Tuning a nanobody against the ribonuclease VapC

The target is VapC from Verrucomicrobiota, a member of a ribonuclease family known from bacterial toxin-antitoxin systems. The binder is a nanobody of 124 residues.

Target sequence: MILDTCALLWLPSGDPRLTPQARERLAAERTVSFCAISAFEIALKVRDRKLELPLPPARWVRAMVDHYGLTEIPLDAELCAAAAALPPYHRDPADRFIIAAAQRLRLPVVTVDQRFAAYGVELVH

Starting nanobody: QVQLQESGGGLVQAGGSLRLSCAASGRTSSINAMGWFRQAPGKEREFVAAIFVKTGISYDADSVKGRFAISRDNAKNTVYLQMNSLKPEDTAVYYCAAKTSSLLRLAVEDFDYWGQGTQVTVSS

Structure prediction before any mutation:
Amino acid sequence: MILDTCALLWLPSGDPRLTPQARERLAAERTVSFCAISAFEIALKVRDRKLELPLPPARWVRAMVDHYGLTEIPLDAELCAAAAALPPYHRDPADRFIIAAAQRLRLPVVTVDQRFAAYGVELVH
Amino acid sequence: QVQLQESGGGLVQAGGSLRLSCAASGRTSSINAMGWFRQAPGKEREFVAAIFVKTGISYDADSVKGRFAISRDNAKNTVYLQMNSLKPEDTAVYYCAAKTSSLLRLAVEDFDYWGQGTQVTVSS
């Protein structure tokens, strides 16, 4: 199961936008992953003062990995090329990397964004 | 509608330890995070540590990292601050605070409810 950037941000505060059902499914999973592009998106939002965190972004992501036992999905050239080649149903560059990772690994995505489904990705919400 | 009661402050020698407690009462189900701030004479109130009560993830200031540990007992609606290896610069009034917002920021202005404070004095 792959967390999108919003789901990753909603985890630590118990934010109700990540539903109890989604949280139960996450707790039942052997492996919960996030794409490395989410760390980039978070760092940009903090730099641009669109997001405030209790730690610098790299340290915040590391704390999340340690607390939840998350697996990071790295960006490689094949993944980047696949993200760029996606049909233009969803234009957000960060989300396109997450979609491409979910397709390659055949994993569902924890997201409230229904546009992910247009790419044949199972949604958890 | 949330009341906070601190306890555990006092006088201690440098290198010593104290444990602060903060019990919440009232509408405690609305609390998203609880934490500790401190204010030394002539200084602004500064963040020490906080914990998100639903998940247990916690954060601490660099000045106390490795020496202080925040923890929770949700059954008692209480958070604790274990303060070890105390230094004279830790001398301050320690305030318990609670926040209802799910935002991740932990600045003074994000906390809605405050305790009366408890004095911690570290002698050399």

Residues are numbered sequentially along each chain, without an antibody numbering scheme. The site on the target combines two loops, Pro12 to Pro16 and Glu52 to Leu55, with helical residues including Leu9, Arg59, Trp60, Ala63, Met64, His67 and Tyr68. The nanobody approaches it mainly through its CDR2 and CDR3 loops.

Every structure and outcome here is computed, with effects judged by comparing modelled interfaces and nothing measured. Each candidate carries one or more replacements in the nanobody and is compared with the parent, the best design up to that point.

What does Y59L do in CDR2? Prediction: it is computed to be strongly unfavorable. The binder's Tyr59 lies against the target's Pro54, Leu55 and Trp60 and hydrogen bonds to that tryptophan. With leucine, the complex cannot be modelled reliably. Leucine is hydrophobic too, but it probably lacks the reach and flat face needed to cover this patch.

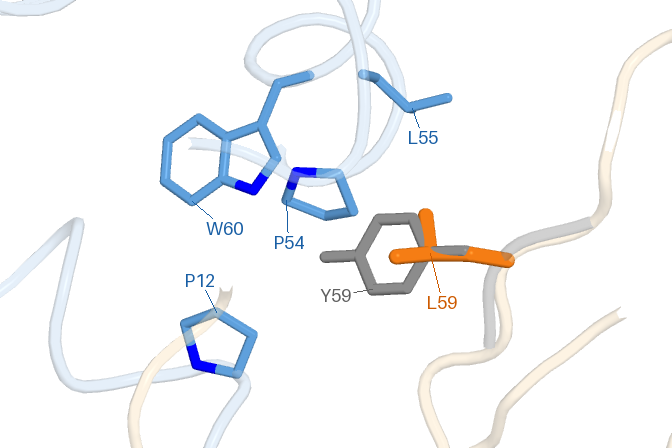
Y59L overlaid on the parent's pose near target Pro54, Leu55 and Trp60, with the old side chain gray, the new one orange and target residues blue. Only one of the repeated predictions is pictured each time, with dashes for its possible hydrogen bonds; a bond that most other predictions lack is treated as absent in the text.

How does Y59F fare at the same position? Prediction: it outperforms the parent in silico. Phenylalanine keeps the contacts with target Pro54, Leu55 and Trp60 while giving up the hydrogen bond. Elsewhere, the binder's Ile57 gains contact with target Met64, and its Ser102 loses a hydrogen bond to target Asp15. The ring seems to be what matters, and this largely nonpolar patch may suit it better without a hydroxyl. Y59F is carried forward.

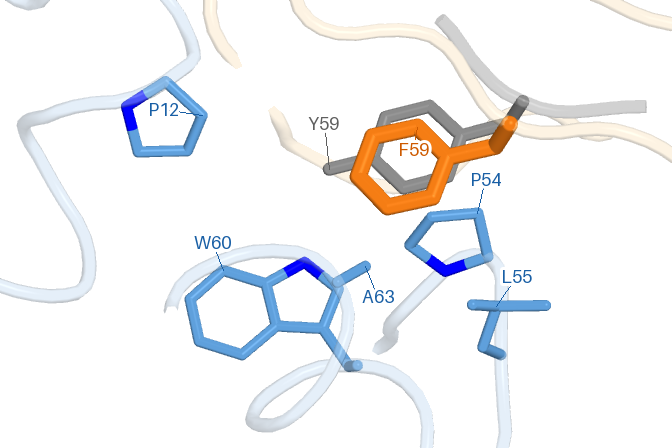
Y59F beside target Pro54, Leu55, Trp60 and Ala63.

What about adding a hydroxyl to another CDR2 ring, with F52Y? Prediction: this candidate underperforms in silico. Tyrosine touches target Pro12 and Ser13 just as phenylalanine does. The binder's Ile57 gains contact with target Tyr68 and its Ser102 regains its hold on Asp15, while the backbone of its Thr55 loses a hydrogen bond to target His67. These mixed shifts do not clearly explain the result, and the parent keeps Phe52.

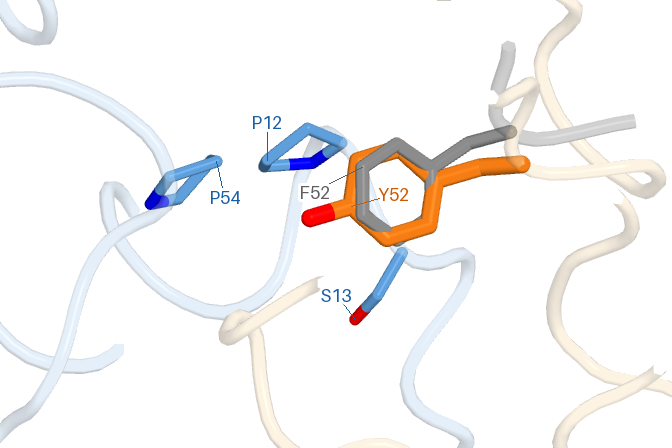
F52Y with target Pro12, Ser13 and Pro54.

Moving to CDR3, what is the effect of L106N? Prediction: the replacement is computed to be highly unfavorable. The binder's Leu106 rests on target Pro54, and with asparagine no dependable binding geometry emerges. A proline ring offers nonpolar surface and no hydrogen bond donor, so a polar amide is probably a poor partner for it.

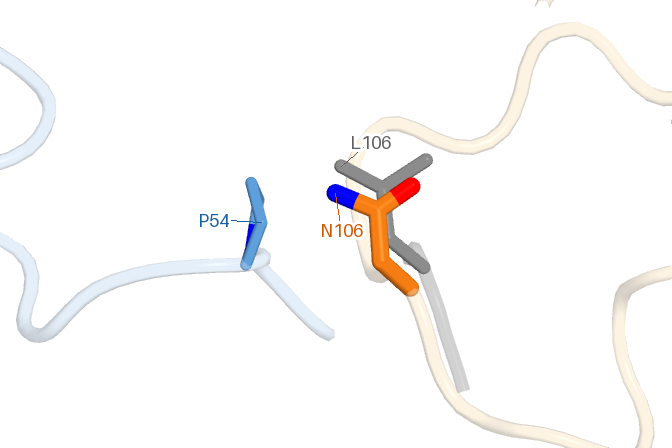
L106N overlaid on the parent's pose next to target Pro54.

What happens when L104F puts a larger side chain in CDR3? Prediction: it underperforms by a wide margin in silico. The binder's Leu104 nestles among target Leu9, Pro12, Leu53 and Trp60, a hydrophobic pocket drawing on both loops and the helices. With phenylalanine, the placement of the nanobody becomes uncertain, perhaps because a rigid ring is the wrong size or shape for that space.

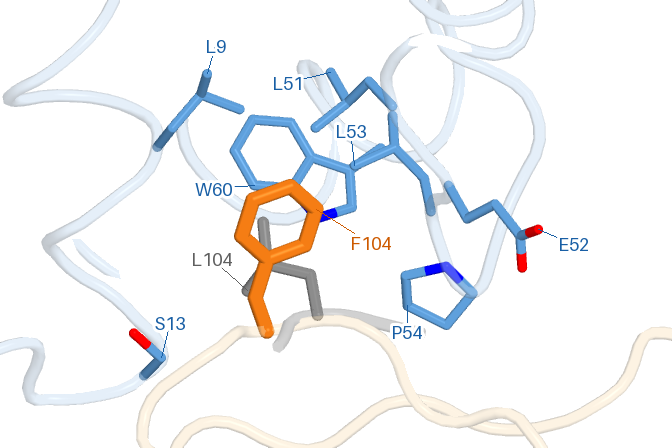
L104F among target Leu9, Ser13, Leu53, Pro54 and Trp60.

How does the combination T55K/F59Y/R105S compare? Prediction: together these are computed to be very unfavorable. In the parent, Thr55 hydrogen bonds to the backbone of target Pro12, and Arg105 forms a salt bridge with target Glu52. The candidate removes the threonine hydroxyl and the arginine charge, and restores the less favored Tyr59. It yields no trustworthy complex, and the loss cannot be assigned to any one replacement.

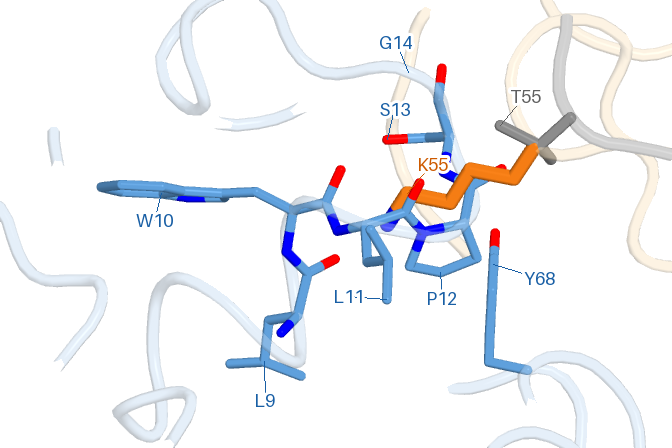
T55K overlaid on the parent's pose near target Leu11, Pro12, Ser13 and Tyr68.

What if CDR3 gets a smaller side chain, with L104A? Prediction: the candidate falls far below the parent in silico. Again the nanobody has no well-defined position. A methyl group would leave much of the space between target Leu9, Pro12, Leu53 and Trp60 empty. Since both a larger and a smaller residue fare badly, the pocket appears to select for fit as well as hydrophobicity.

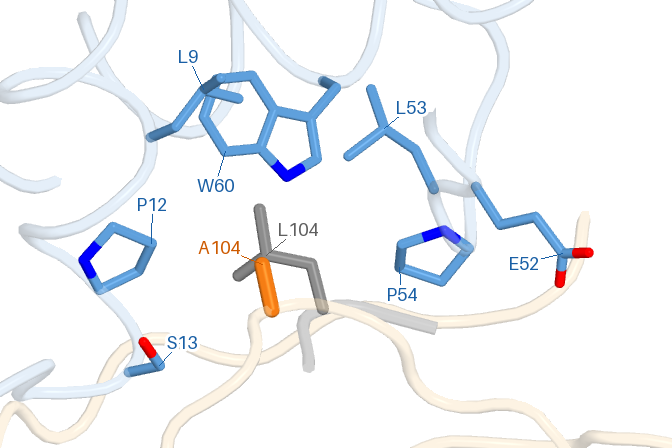
L104A among target Leu9, Pro12, Leu53 and Trp60.

How does an aliphatic residue do in CDR2, with F52L? Prediction: a strongly unfavorable effect is computed. The binder's Phe52 covers target Pro12 and Ser13, whereas the leucine version gives no reliable model of the complex. Aromatic rings stack well against proline, which may explain why tyrosine preserves these contacts and leucine is so much more costly.

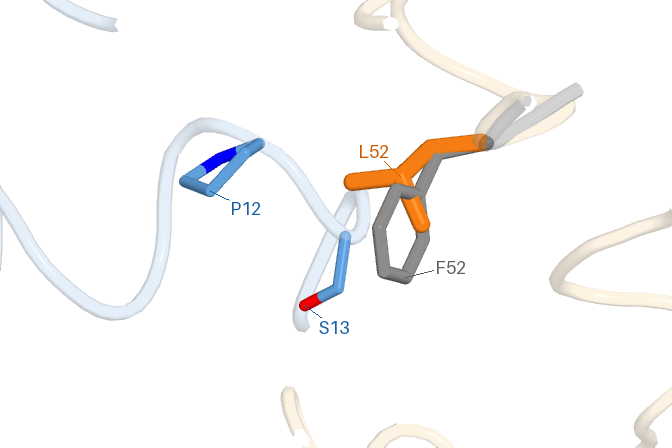
F52L overlaid on the parent's pose beside target Pro12 and Ser13.

What does I57M bring to CDR2? Prediction: it is computed to be favorable. The binder's Ile57 touches target Pro12, Met64 and His67. Methionine keeps these and also reaches Ala63, while the hydrogen bond from binder Ser102 to target Asp15 returns. A longer, unbranched side chain can plausibly follow the helix surface more closely. This candidate becomes the parent, carrying I57M/Y59F.

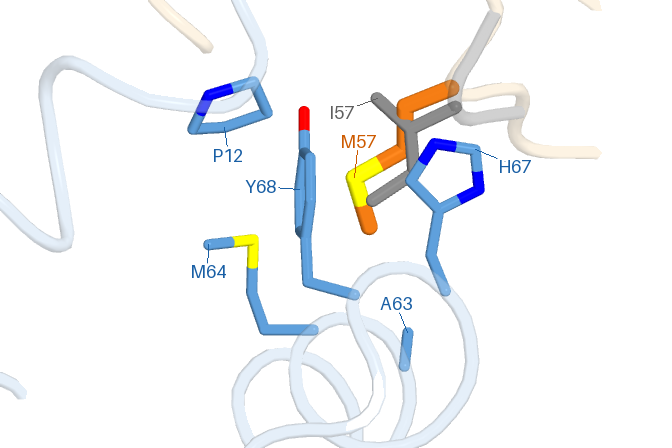
I57M with target Pro12, Ala63, Met64, His67 and Tyr68.

What comes of rewriting a stretch of CDR3 with L104D/R105P/L106R? Prediction: it underperforms severely in silico. Charges take the place of the leucines that meet the target's hydrophobic pocket and Pro54, while proline removes the salt bridge to target Glu52 and constrains the backbone. No convincing complex results. Each change could be harmful, but their shares cannot be separated.

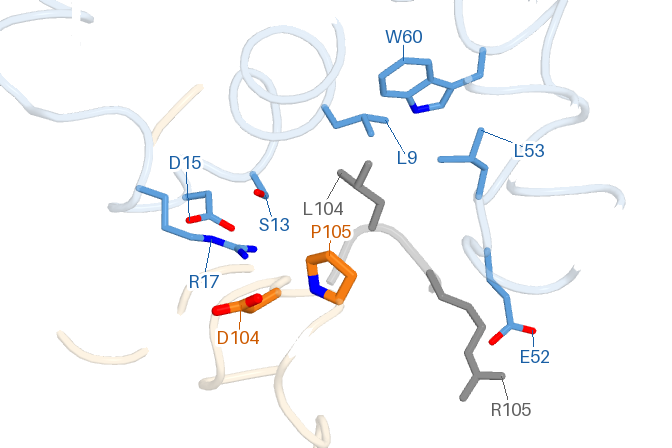
L104D and R105P overlaid on the parent's pose near target Leu9, Glu52, Leu53 and Trp60.

What is the effect of T55I in CDR2? Prediction: it is computed to be highly unfavorable. The binder's Thr55 both touches target Pro12 and hydrogen bonds to its backbone. Isoleucine is similarly branched but bulkier and has no hydroxyl, and the modelled arrangement becomes unreliable. That suggests the small polar side chain helps to locate CDR2 on the target loop.

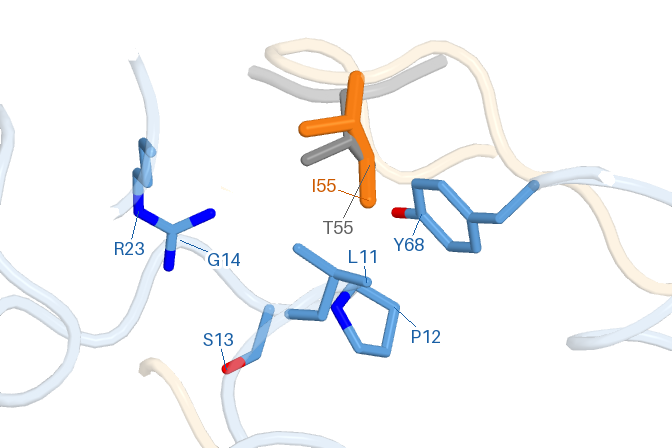
T55I near target Pro12, Gly14, Arg23 and Tyr68.

How does F52Y/K54L/L103D, spanning CDR2 and CDR3, turn out? Prediction: the trio outperforms the parent in silico. Tyr52 keeps the contacts with target Pro12 and Ser13, and Leu54 lies against target Gly14 as the lysine did. Asp103 just grazes target Ser13, where the leucine had no consistent contact. The binder's Ser102 loses its hydrogen bond to Asp15, and its Asp110 comes near the like charge of target Glu52.

These contacts do not account for the gain. F52Y alone was unfavorable in an earlier parent, so the other replacements or the changed background may be responsible, but none is isolated. All three are carried forward.

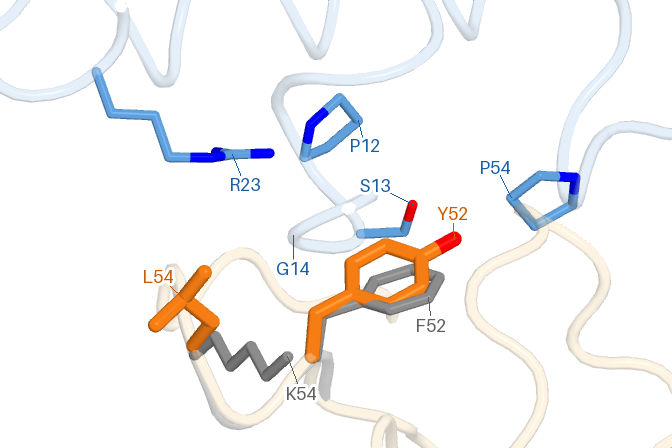
F52Y and K54L with target Pro12, Ser13, Gly14 and Arg23.

What about a longer polar side chain in CDR2, with T55Q? Prediction: it underperforms greatly in silico. Glutamine still touches target Pro12 and hydrogen bonds to Tyr68 and, through its backbone, to His67, but the bond to the Pro12 backbone is gone. The binder's Asn32 also loses its hydrogen bond to the target's Ser13 backbone, and its Leu104 trades Pro12 for Ser13. The new bonds apparently cannot make up for a disturbed grip on this loop.

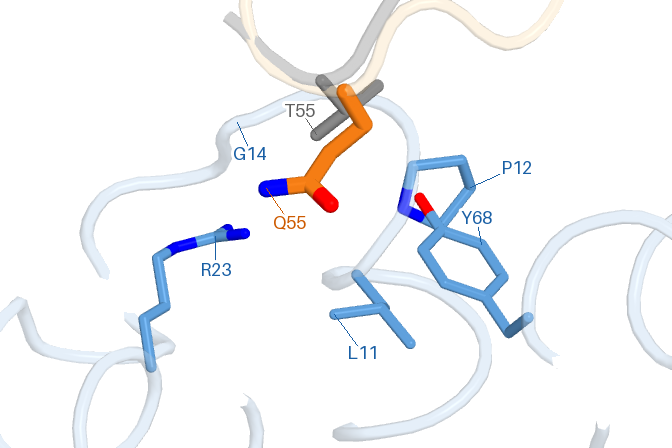
T55Q near target Pro12, Gly14, Arg23 and Tyr68.

What follows from N32D/M57R/R105V, which touches every CDR? Prediction: the set is computed to be strongly unfavorable. Aspartate cannot donate a hydrogen bond to the target's Ser13 backbone as Asn32 can, arginine brings charge to the mostly nonpolar surface under Met57, and valine cannot pair with target Glu52. The complex is too uncertain to interpret, and any of these could contribute.

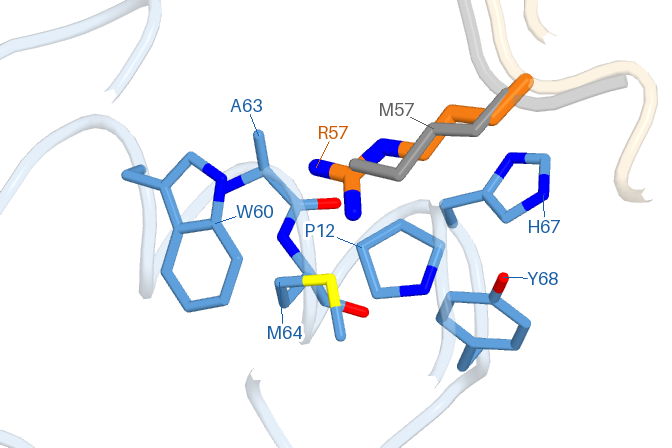
M57R overlaid on the parent's pose near target Pro12, Ala63, Met64 and His67.

How does F59T compare in CDR2? Prediction: it trails the parent by a long way in silico. The binder's Phe59 spans target Pro54, Leu55 and Trp60, and with the small, polar threonine no credible docking remains. Together with the leucine result, this points to a need for an aromatic ring here.

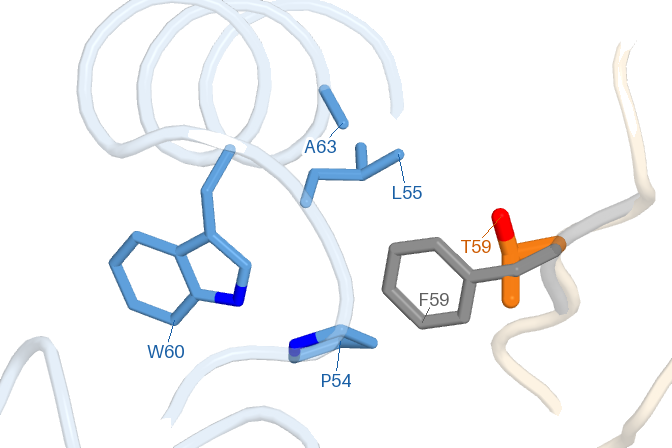
F59T overlaid on the parent's pose beside target Pro54, Leu55 and Trp60.

What does N32H/T55I/R105N do? Prediction: a large unfavorable change is computed. His32 keeps the hydrogen bond to the target's Ser13 backbone and adds contact with Gly14. Ile55 touches target Pro12 and Tyr68 but lacks the bond to the Pro12 backbone, and Asn105 reduces the salt bridge with target Glu52 to a neutral hydrogen bond. The binder's Tyr52 gains a hydrogen bond to Trp60 but leaves Ser13, and its Met57 leaves Pro12. T55I is a likely contributor, given its result alone, though the others may matter too.

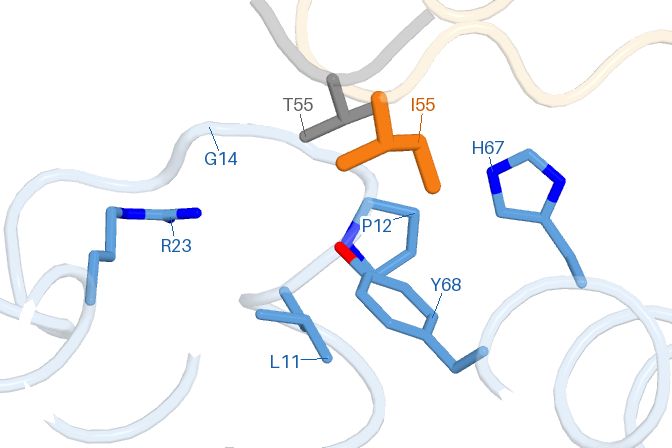
T55I with target Pro12, Gly14, His67 and Tyr68.

How does R105K fare in CDR3? Prediction: it is computed to be essentially neutral. Lysine lies against target Glu52 and forms a salt bridge just as arginine does, suggesting that either long, positive side chain will serve. The parent keeps Arg105.

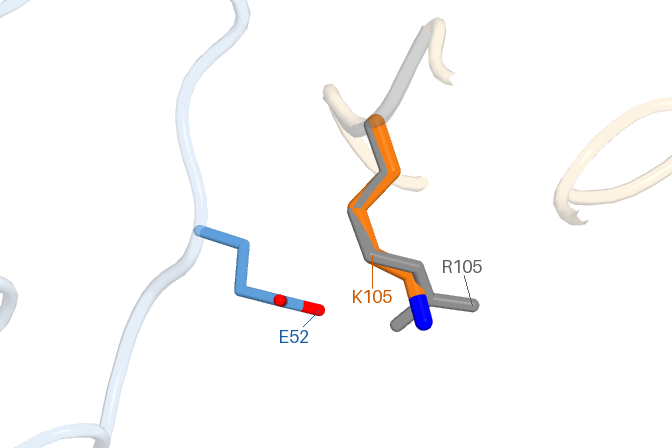
R105K beside target Glu52.

The best design overall is therefore F52Y/K54L/I57M/Y59F/L103D. It far outperforms the starting nanobody in silico, and its interface is modelled with confidence.

Final nanobody: QVQLQESGGGLVQAGGSLRLSCAASGRTSSINAMGWFRQAPGKEREFVAAIYVLTGMSFDADSVKGRFAISRDNAKNTVYLQMNSLKPEDTAVYYCAAKTSSDLRLAVEDFDYWGQGTQVTVSS

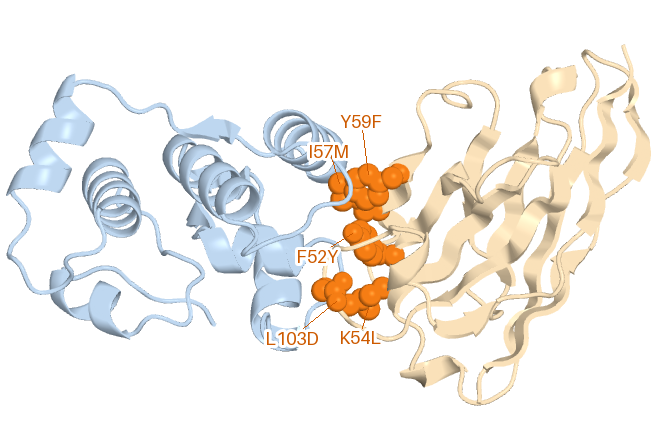
The final complex, with the target pale blue, the nanobody pale orange and side chains that differ from the start as orange spheres.

For this target, the predictions favor a closely fitted hydrophobic center. On the binder, that means leucine at 104 in the pocket of target Leu9, Pro12, Leu53 and Trp60, phenylalanine at 59 over target Pro54, Leu55 and Trp60, and leucine at 106 against Pro54. They also favor an aromatic ring at 52 on target Pro12 and Ser13, and methionine at 57 along the helix bearing Ala63, Met64 and His67.

Around that center, they favor threonine at 55 for its hydrogen bond to the target's Pro12 backbone. Arginine and lysine at 105 pair about equally well with target Glu52. The binder's Asn32 and Ser102 hydrogen bond to target Ser13 and its Asp62 pairs with target Arg59, although none is tested alone, and Leu54 and Asp103 are supported only in combination with Tyr52. The changes to avoid, on these predictions, are removing the ring at 52 or 59, enlarging or shrinking Leu104, making 106 polar, and exchanging Thr55 for a bulkier residue.